# Substitutions in a nanobody against a DUF4873 protein

The target was a DUF4873 domain-containing protein from Streptomycetaceae.

Target sequence: MGTSSYEGPAMVLAGGLEIRVHAELTAETPRHGQTGWRGTLQAEEAGEDFESMHESHSGRLRLYDGREGAFTVTRAVQGFGRTTLRITGSGSIPF

Starting nanobody, numbered sequentially along the chain: EVQLVESGGGVVQPGGSLRLSCVASRITYKLKFMAWYRQTPGNQRDWLATIFDDGTTYYADSVKGRFTVSRDNAKNTVYLQMNSLRPEDTALYYCRDLQKNYWGQGTLVTVSS

Here is the predicted structure of the unmutated complex.
Amino acid sequence: MGTSSYEGPAMVLAGGLEIRVHAELTAETPRHGQTGWRGTLQAEEAGEDFESMHESHSGRLRLYDGREGAFTVTRAVQGFGRTTLRITGSGSIPF
Amino acid sequence: EVQLVESGGGVVQPGGSLRLSCVASRITYKLKFMAWYRQTPGNQRDWLATIFDDGTTYYADSVKGRFTVSRDNAKNTVYLQMNSLRPEDTALYYCRDLQKNYWGQGTLVTVSS
């Protein structure tokens, strides 16, 4: 198949915190040979831990099948009592 | 600190069933993110199924429809019901706490005539 994607629950691992999120991830289509991944993370439950995590800038994401990827936070968006993090993968695609 | 102990493995004929248990002891946190894996000699551990604290489940295509993961939060126990077993299901079966990245010691399942 062409583009890899992942949608589902995952665990964010950052600064000693372990936070359950809903992840929507896609592999970036490389313009000239470089493959990456990006997506959004939204906490399944509202809480201080996830809101404070956007200050960490980076973390690891563990998917529901145990595969892991490193990421950096590119933007944090707050609305409807929830925080959504936009992320870019900083290594291998975990999906 | 936490110990994950699998049990319920054994020898079964093709088409048979087994139920595996994974009991967590010495636990000081809520089990949120629990999974089952299996391993054959010379290979990496293959993911089979995951269950979350809210009961949501996910399965690898190779076992979907035949295996069912479940949990009993009061007992800190996760189960794997394996039906319609095949010789290729022969493996060492592990549970894993995906939140803390702890593994059990494994329980052997052998499917043979």

All structures and outcomes here were computed, and none was measured in an assay.

## 1. F52H

In the binder's CDR2, F52 lay against target P9, R20 and Y64. The F52H mutant was predicted to bind far more weakly than its parent, the starting design. No reliable pose emerged, though histidine may have been too polar for this patch.

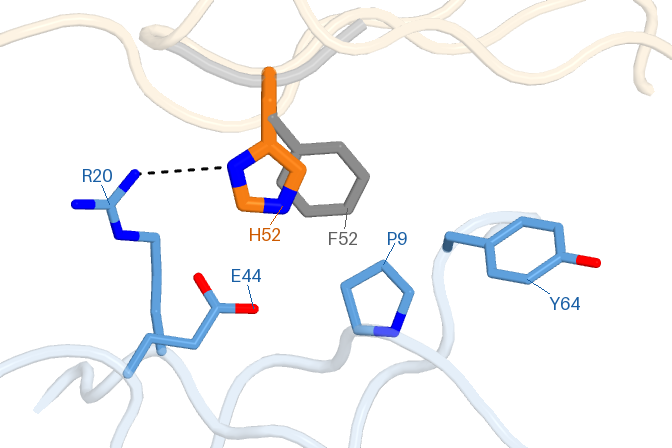
F52H, with the old side chain gray, the new one orange, and target P9, R20, E44 and Y64 blue. In every panel, a dashed line is a polar contact in that particular model; the text follows the consensus of the predictions, so the two can differ.

## 2. L98H

In CDR3, L98 rested on target R62 and made a backbone hydrogen bond to it. With L98H present, the modelled hold loosened. Histidine kept those contacts and reached target D65, but binder F33 lost target A10, while binder Q99 lost target M11 and its backbone bond to R62. The polar ring probably unsettled its neighbours.

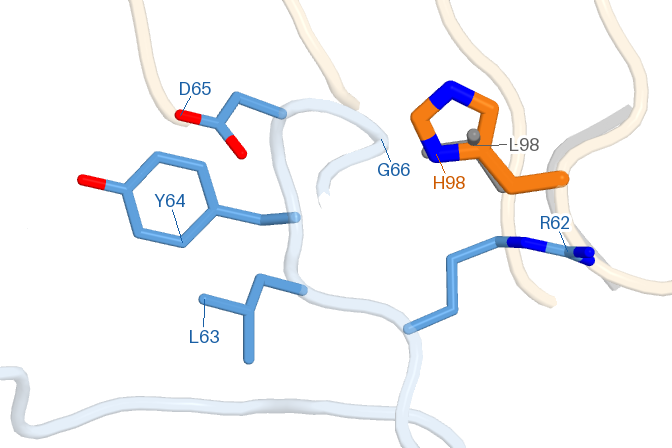
L98H beside target R62, Y64 and D65.

## 3. F33K

F33, in CDR1, covered target A10 and M11. F33K was flagged as probably far looser than the parent. The complex could not be modelled with confidence, but a flexible, charged side chain seemed a poor partner for these nonpolar residues.

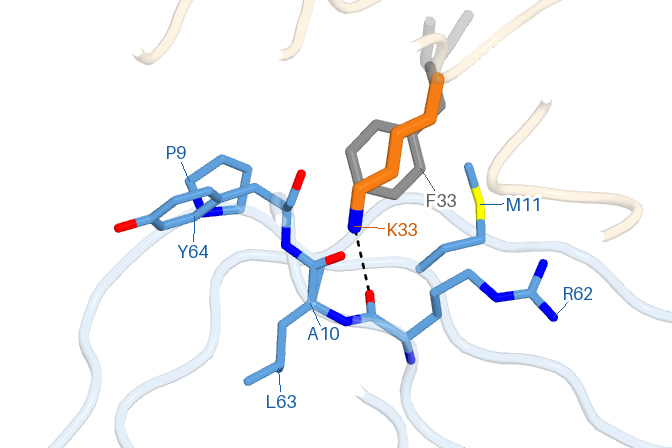
F33K with target P9, A10, M11 and Y64.

## 4. Y58H+R96Y

Binder Y58 touched target P9 and Y64, while R96 sat near the like charge of target R62. The double mutant was predicted to bind far more weakly. H58 kept the tyrosine's partners, Y96 only grazed R62, and binder N101 lost contact with it. These modest changes hardly explained so large a drop, and neither substitution could be singled out.

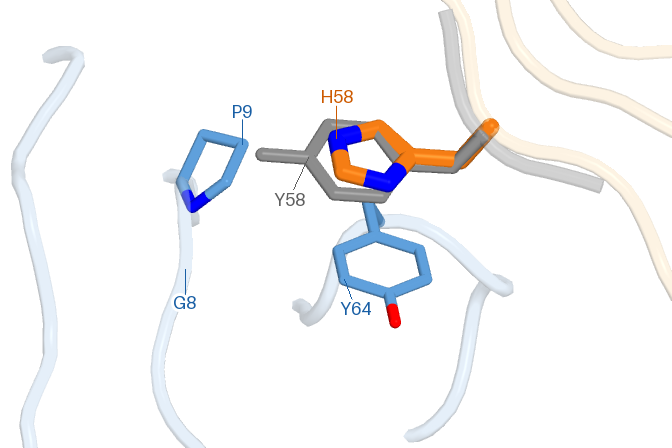
Y58H with target G8, P9 and Y64.

## 5. T56R

T56, in CDR2, only brushed target R20. With T56R in place, the predicted hold tightened, and this mutant became the parent. Arginine met target P9 and formed a salt bridge with target E44. That bridge probably outweighed the like charges now close together, including binder R56 and target R20, and the contacts lost by binder F33 and Q99.

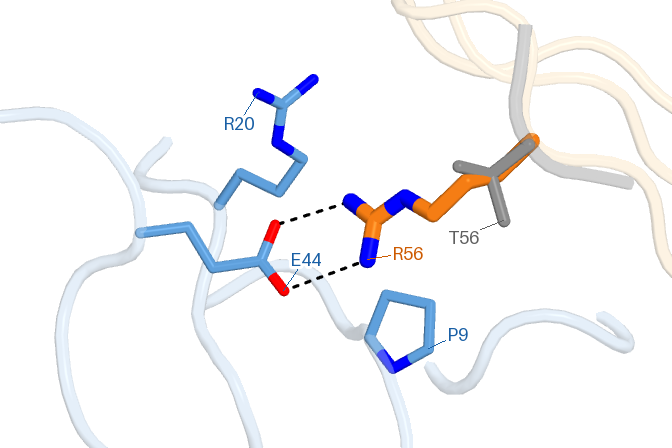
T56R with target P9, R20 and E44.

## 6. Q99R+N101S

Binder Q99 touched target M11 and hydrogen-bonded to target E18, and N101 leaned on target R62. The pair came out as probably far looser than the parent. R99 made a salt bridge with E18 but left M11, S101 scarcely reached R62, and binder L98 lost its packing there. Thinner coverage of R62 was a plausible cause, although the substitutions were not separated.

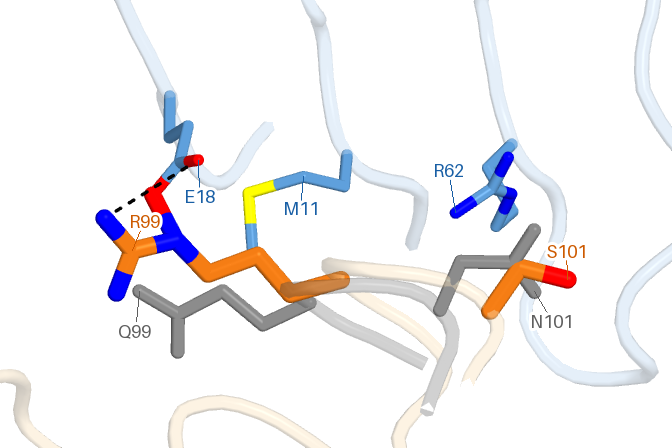
Q99R+N101S with target M11, E18 and R62.

## 7. F52Y+Y58Q

Binder F52 and Y58 both contacted target P9 and Y64, and F52 also met target R20. Computed binding was far weaker than the parent's. Y52 retained only P9, Q58 retained only Y64, and binder R56 came off P9. Together, the more polar side chains apparently covered this patch less well.

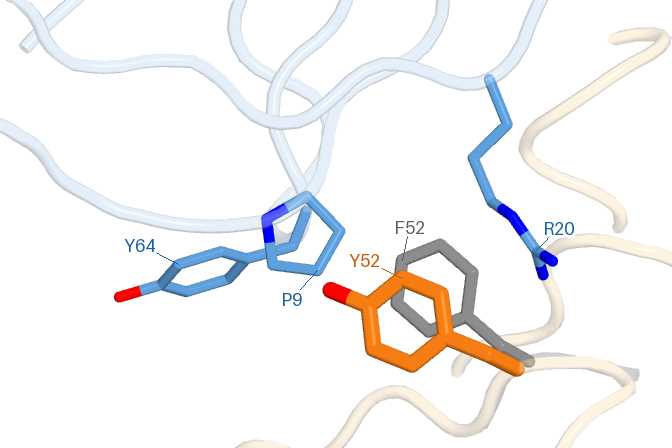
F52Y with target P9, R20 and Y64.

## 8. F52L

The parent's F52 still spanned target P9, R20 and Y64. With leucine there, the modelled grip tightened, and F52L was carried forward. L52 kept P9 and R20 but gave up Y64, and binder R56 left P9. Meanwhile binder K32 gained a backbone hydrogen bond to R20, and F33 reached target P9 and A10. A smaller, still nonpolar side chain may have let CDR1 settle closer.

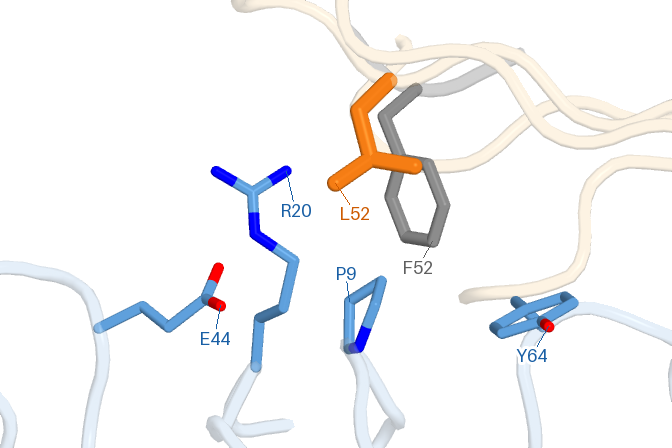
F52L with target P9, R20, E44 and Y64.

## 9. K30R

K30, in CDR1, had no persistent contact with the target. K30R was probably indistinguishable from the parent in predicted binding and was not kept. Arginine formed a salt bridge with target E45, perhaps too exposed to water to add much.

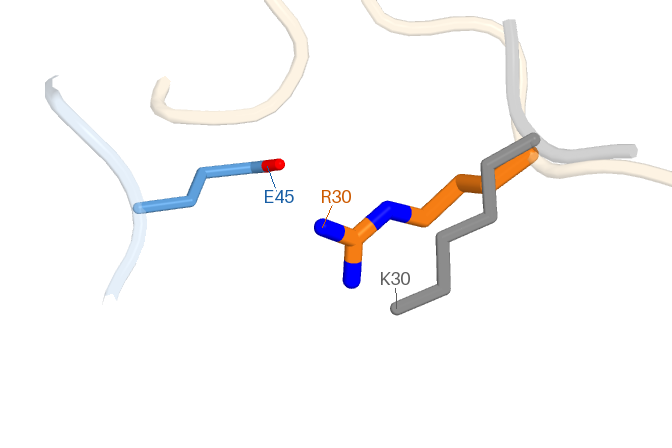
K30R with target E45.

## 10. L98D

Binder L98 now lay against target R62 and Y64, with its backbone bonded to R62. L98D was predicted to bind more weakly. Aspartate kept only the backbone bond, while binder N101 lost R62 and K32 lost its bond to target R20. No salt bridge to R62 appeared. As with histidine, the result suggested that leucine's nonpolar bulk mattered here.

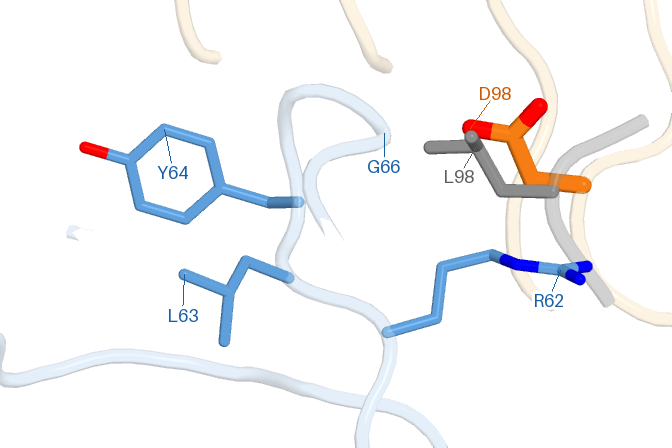
L98D with target R62, L63, Y64 and G66.

## 11. K32Y+Q99R

Binder K32 had a salt bridge with target E45 and a backbone bond to target R20, while Q99 touched target M11 and E18. With both substitutions present, the predicted hold tightened, making this the parent.

Y32 kept the backbone bond, lay along R20 and E45, and hydrogen-bonded to E45. Binder F33 also reached R20, whereas R99 retained only M11. The gains clustered around the tyrosine, whose ring and hydroxyl suited an arginine and a glutamate, but the credit belonged to the pair.

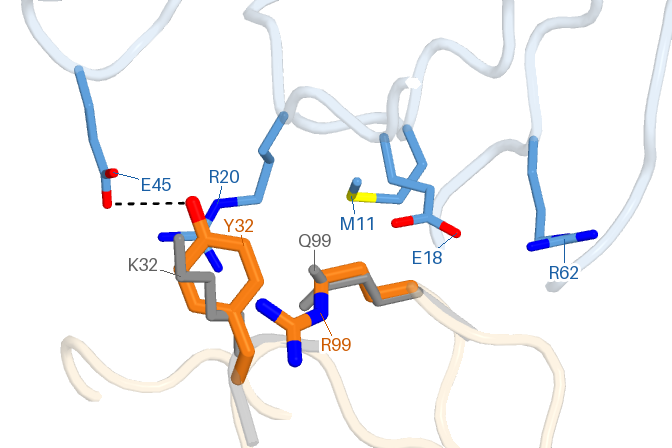
K32Y+Q99R with target M11, E18, R20 and E45.

## 12. F33W

Binder F33 now nestled among target P9, A10, M11, R20 and Y64. F33W was flagged as probably looser. Tryptophan kept all but Y64, yet binder Y32 lost its backbone bond to R20, L52 left R20, and W47 lost its bond to the Y64 backbone. The larger ring seemed to push neighbouring residues off the target.

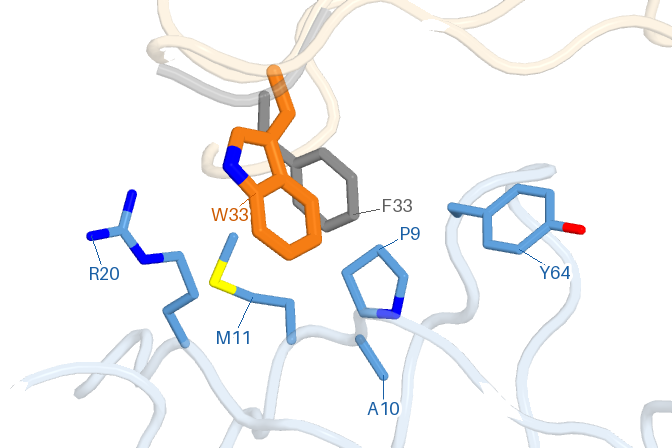
F33W with target P9, A10, M11, R20 and Y64.

## 13. Y58D

Y58, in CDR2, sat against target P9 and Y64. The aspartate mutant was predicted to bind far more weakly. It gave no trustworthy pose, but a short, charged side chain presumably could not cover the proline and tyrosine rings.

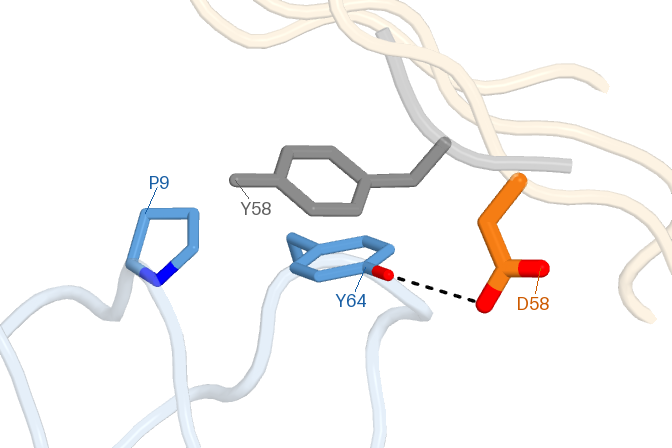
Y58D with target P9 and Y64.

## 14. R96Y

Binder R96 remained close to the positive charge of target R62. With R96Y alone, the computed hold stayed about the same, and the parent was retained. Tyrosine hydrogen-bonded to R62, and binder R99 picked up target E18. Removing the like charge brought no clear benefit, suggesting that it had cost little.

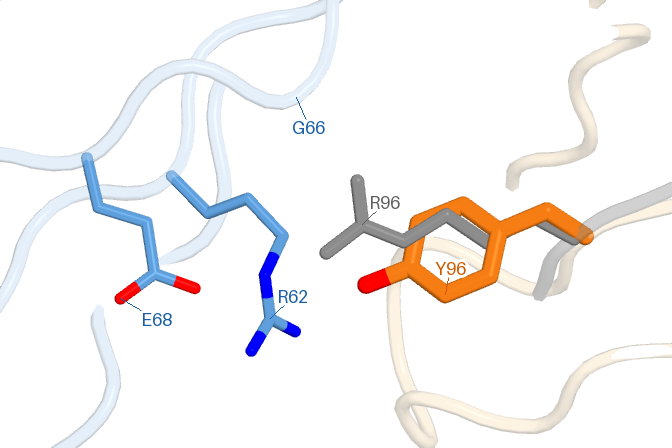
R96Y with target R62, G66 and E68.

## 15. Y58H

Binder Y58, against target P9 and Y64, was now changed to histidine alone. Predicted binding was probably indistinguishable from that of the parent, which stayed. H58 kept both partners and binder R99 gained target E18, so a smaller ring apparently sufficed. Both substitutions from mutant 4 were thus tolerated singly, and that earlier loss may have reflected their combination or the different parent.

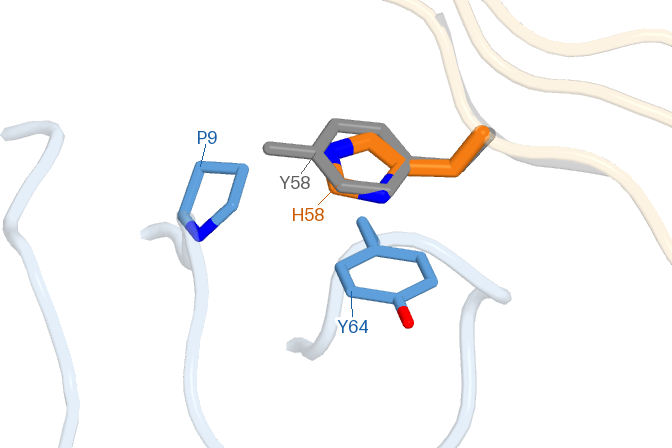
Y58H with target P9 and Y64.

## 16. F33Y+R56I

Binder F33 contacted target P9, A10, M11, R20 and Y64, and R56 paired with target E44. This mutant was predicted to bind far more weakly. Y33 kept only M11, I56 merely skimmed R20, and binder Y32 lost its contacts with R20. The added hydroxyl may have displaced CDR1, but the missing salt bridge could equally have contributed.

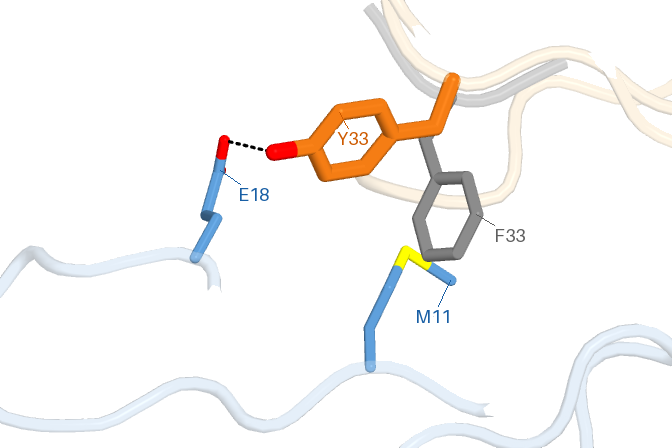
F33Y with target M11 and E18, the old binder superimposed on the new pose.

## 17. D53N+N101K

Binder D53 formed a salt bridge with target R20 near target E45, and N101 rested on target R62. With both replaced, the modelled hold loosened greatly. N53 made only a hydrogen bond to R20, and K101 put a positive charge beside R62. Binder Y32 and W47 also lost hydrogen bonds, although K100 gained one. Either charge change could have been costly.

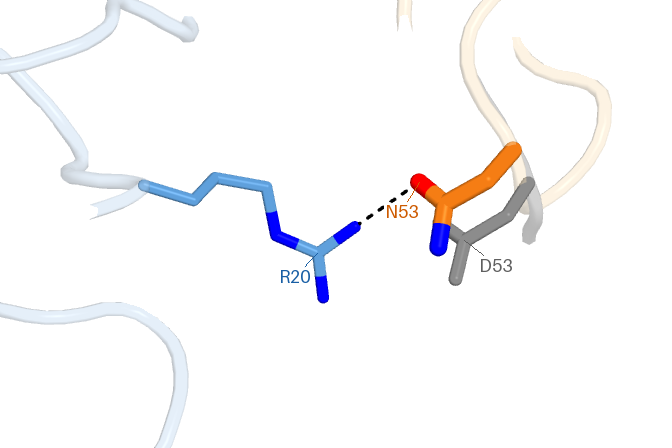
D53N with target R20.

## 18. Y58M

The ring of binder Y58, lying on target P9 and Y64, was exchanged for methionine. The mutant was predicted to be about level with the parent and was not kept. M58 touched both residues, and binder R99 gained target E18. An uncharged side chain covering this patch seemed sufficient, even without a ring.

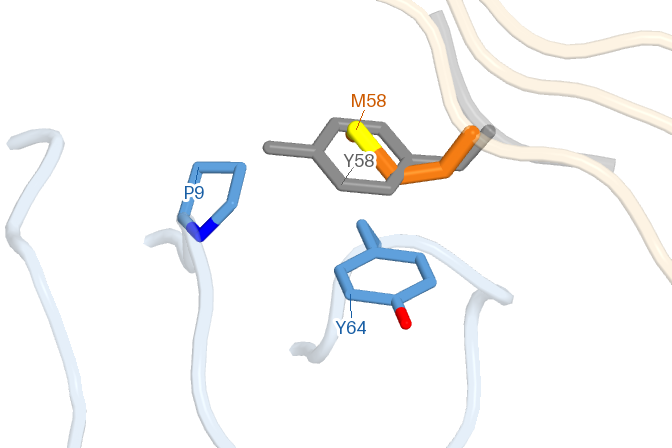
Y58M with target P9 and Y64.

## What the predictions favored

The best design was mutant 11, carrying K32Y+F52L+T56R+Q99R. It had a confidently modelled interface and was predicted to bind far more strongly than the start.

Final sequence: EVQLVESGGGVVQPGGSLRLSCVASRITYKLYFMAWYRQTPGNQRDWLATILDDGRTYYADSVKGRFTVSRDNAKNTVYLQMNSLRPEDTALYYCRDLRKNYWGQGTLVTVSS

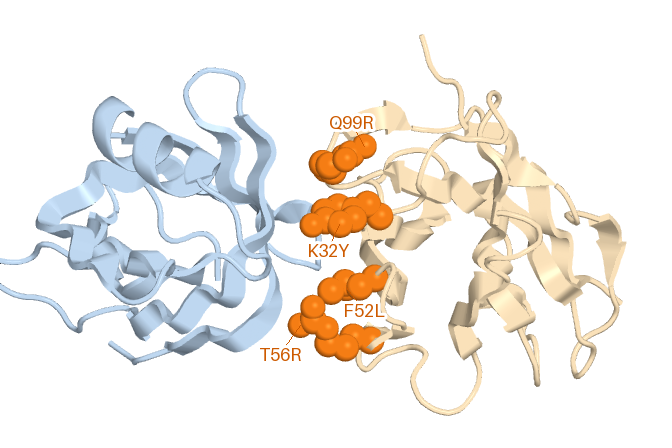
The final complex, with the target pale blue, the binder pale orange and the substituted side chains as orange spheres.

Over target P9, A10, M11 and Y64, the predictions favored uncharged side chains of suitable size: phenylalanine at binder position 33, leucine at 52, and tyrosine, histidine or methionine at 58. Binder Y37, W47 and T50 hydrogen-bonded to the backbone of target Y64 or D65, but were never varied.

Around target R20, E44 and E45, they favored binder R56 alongside Y32 and D53, the latter two tested only in double mutants. In CDR3, the preferred design held L98 and N101 against target R62, R99 on target M11, and K100 in a salt bridge with target E18.

The substitutions to avoid were lysine or tryptophan at binder position 33, histidine at 52, aspartate at 58, and histidine or aspartate at 98. Both pairs that replaced N101 also fared badly. A new salt bridge did not guarantee a predicted gain, and the favored designs kept both the nonpolar patch and target R62 covered.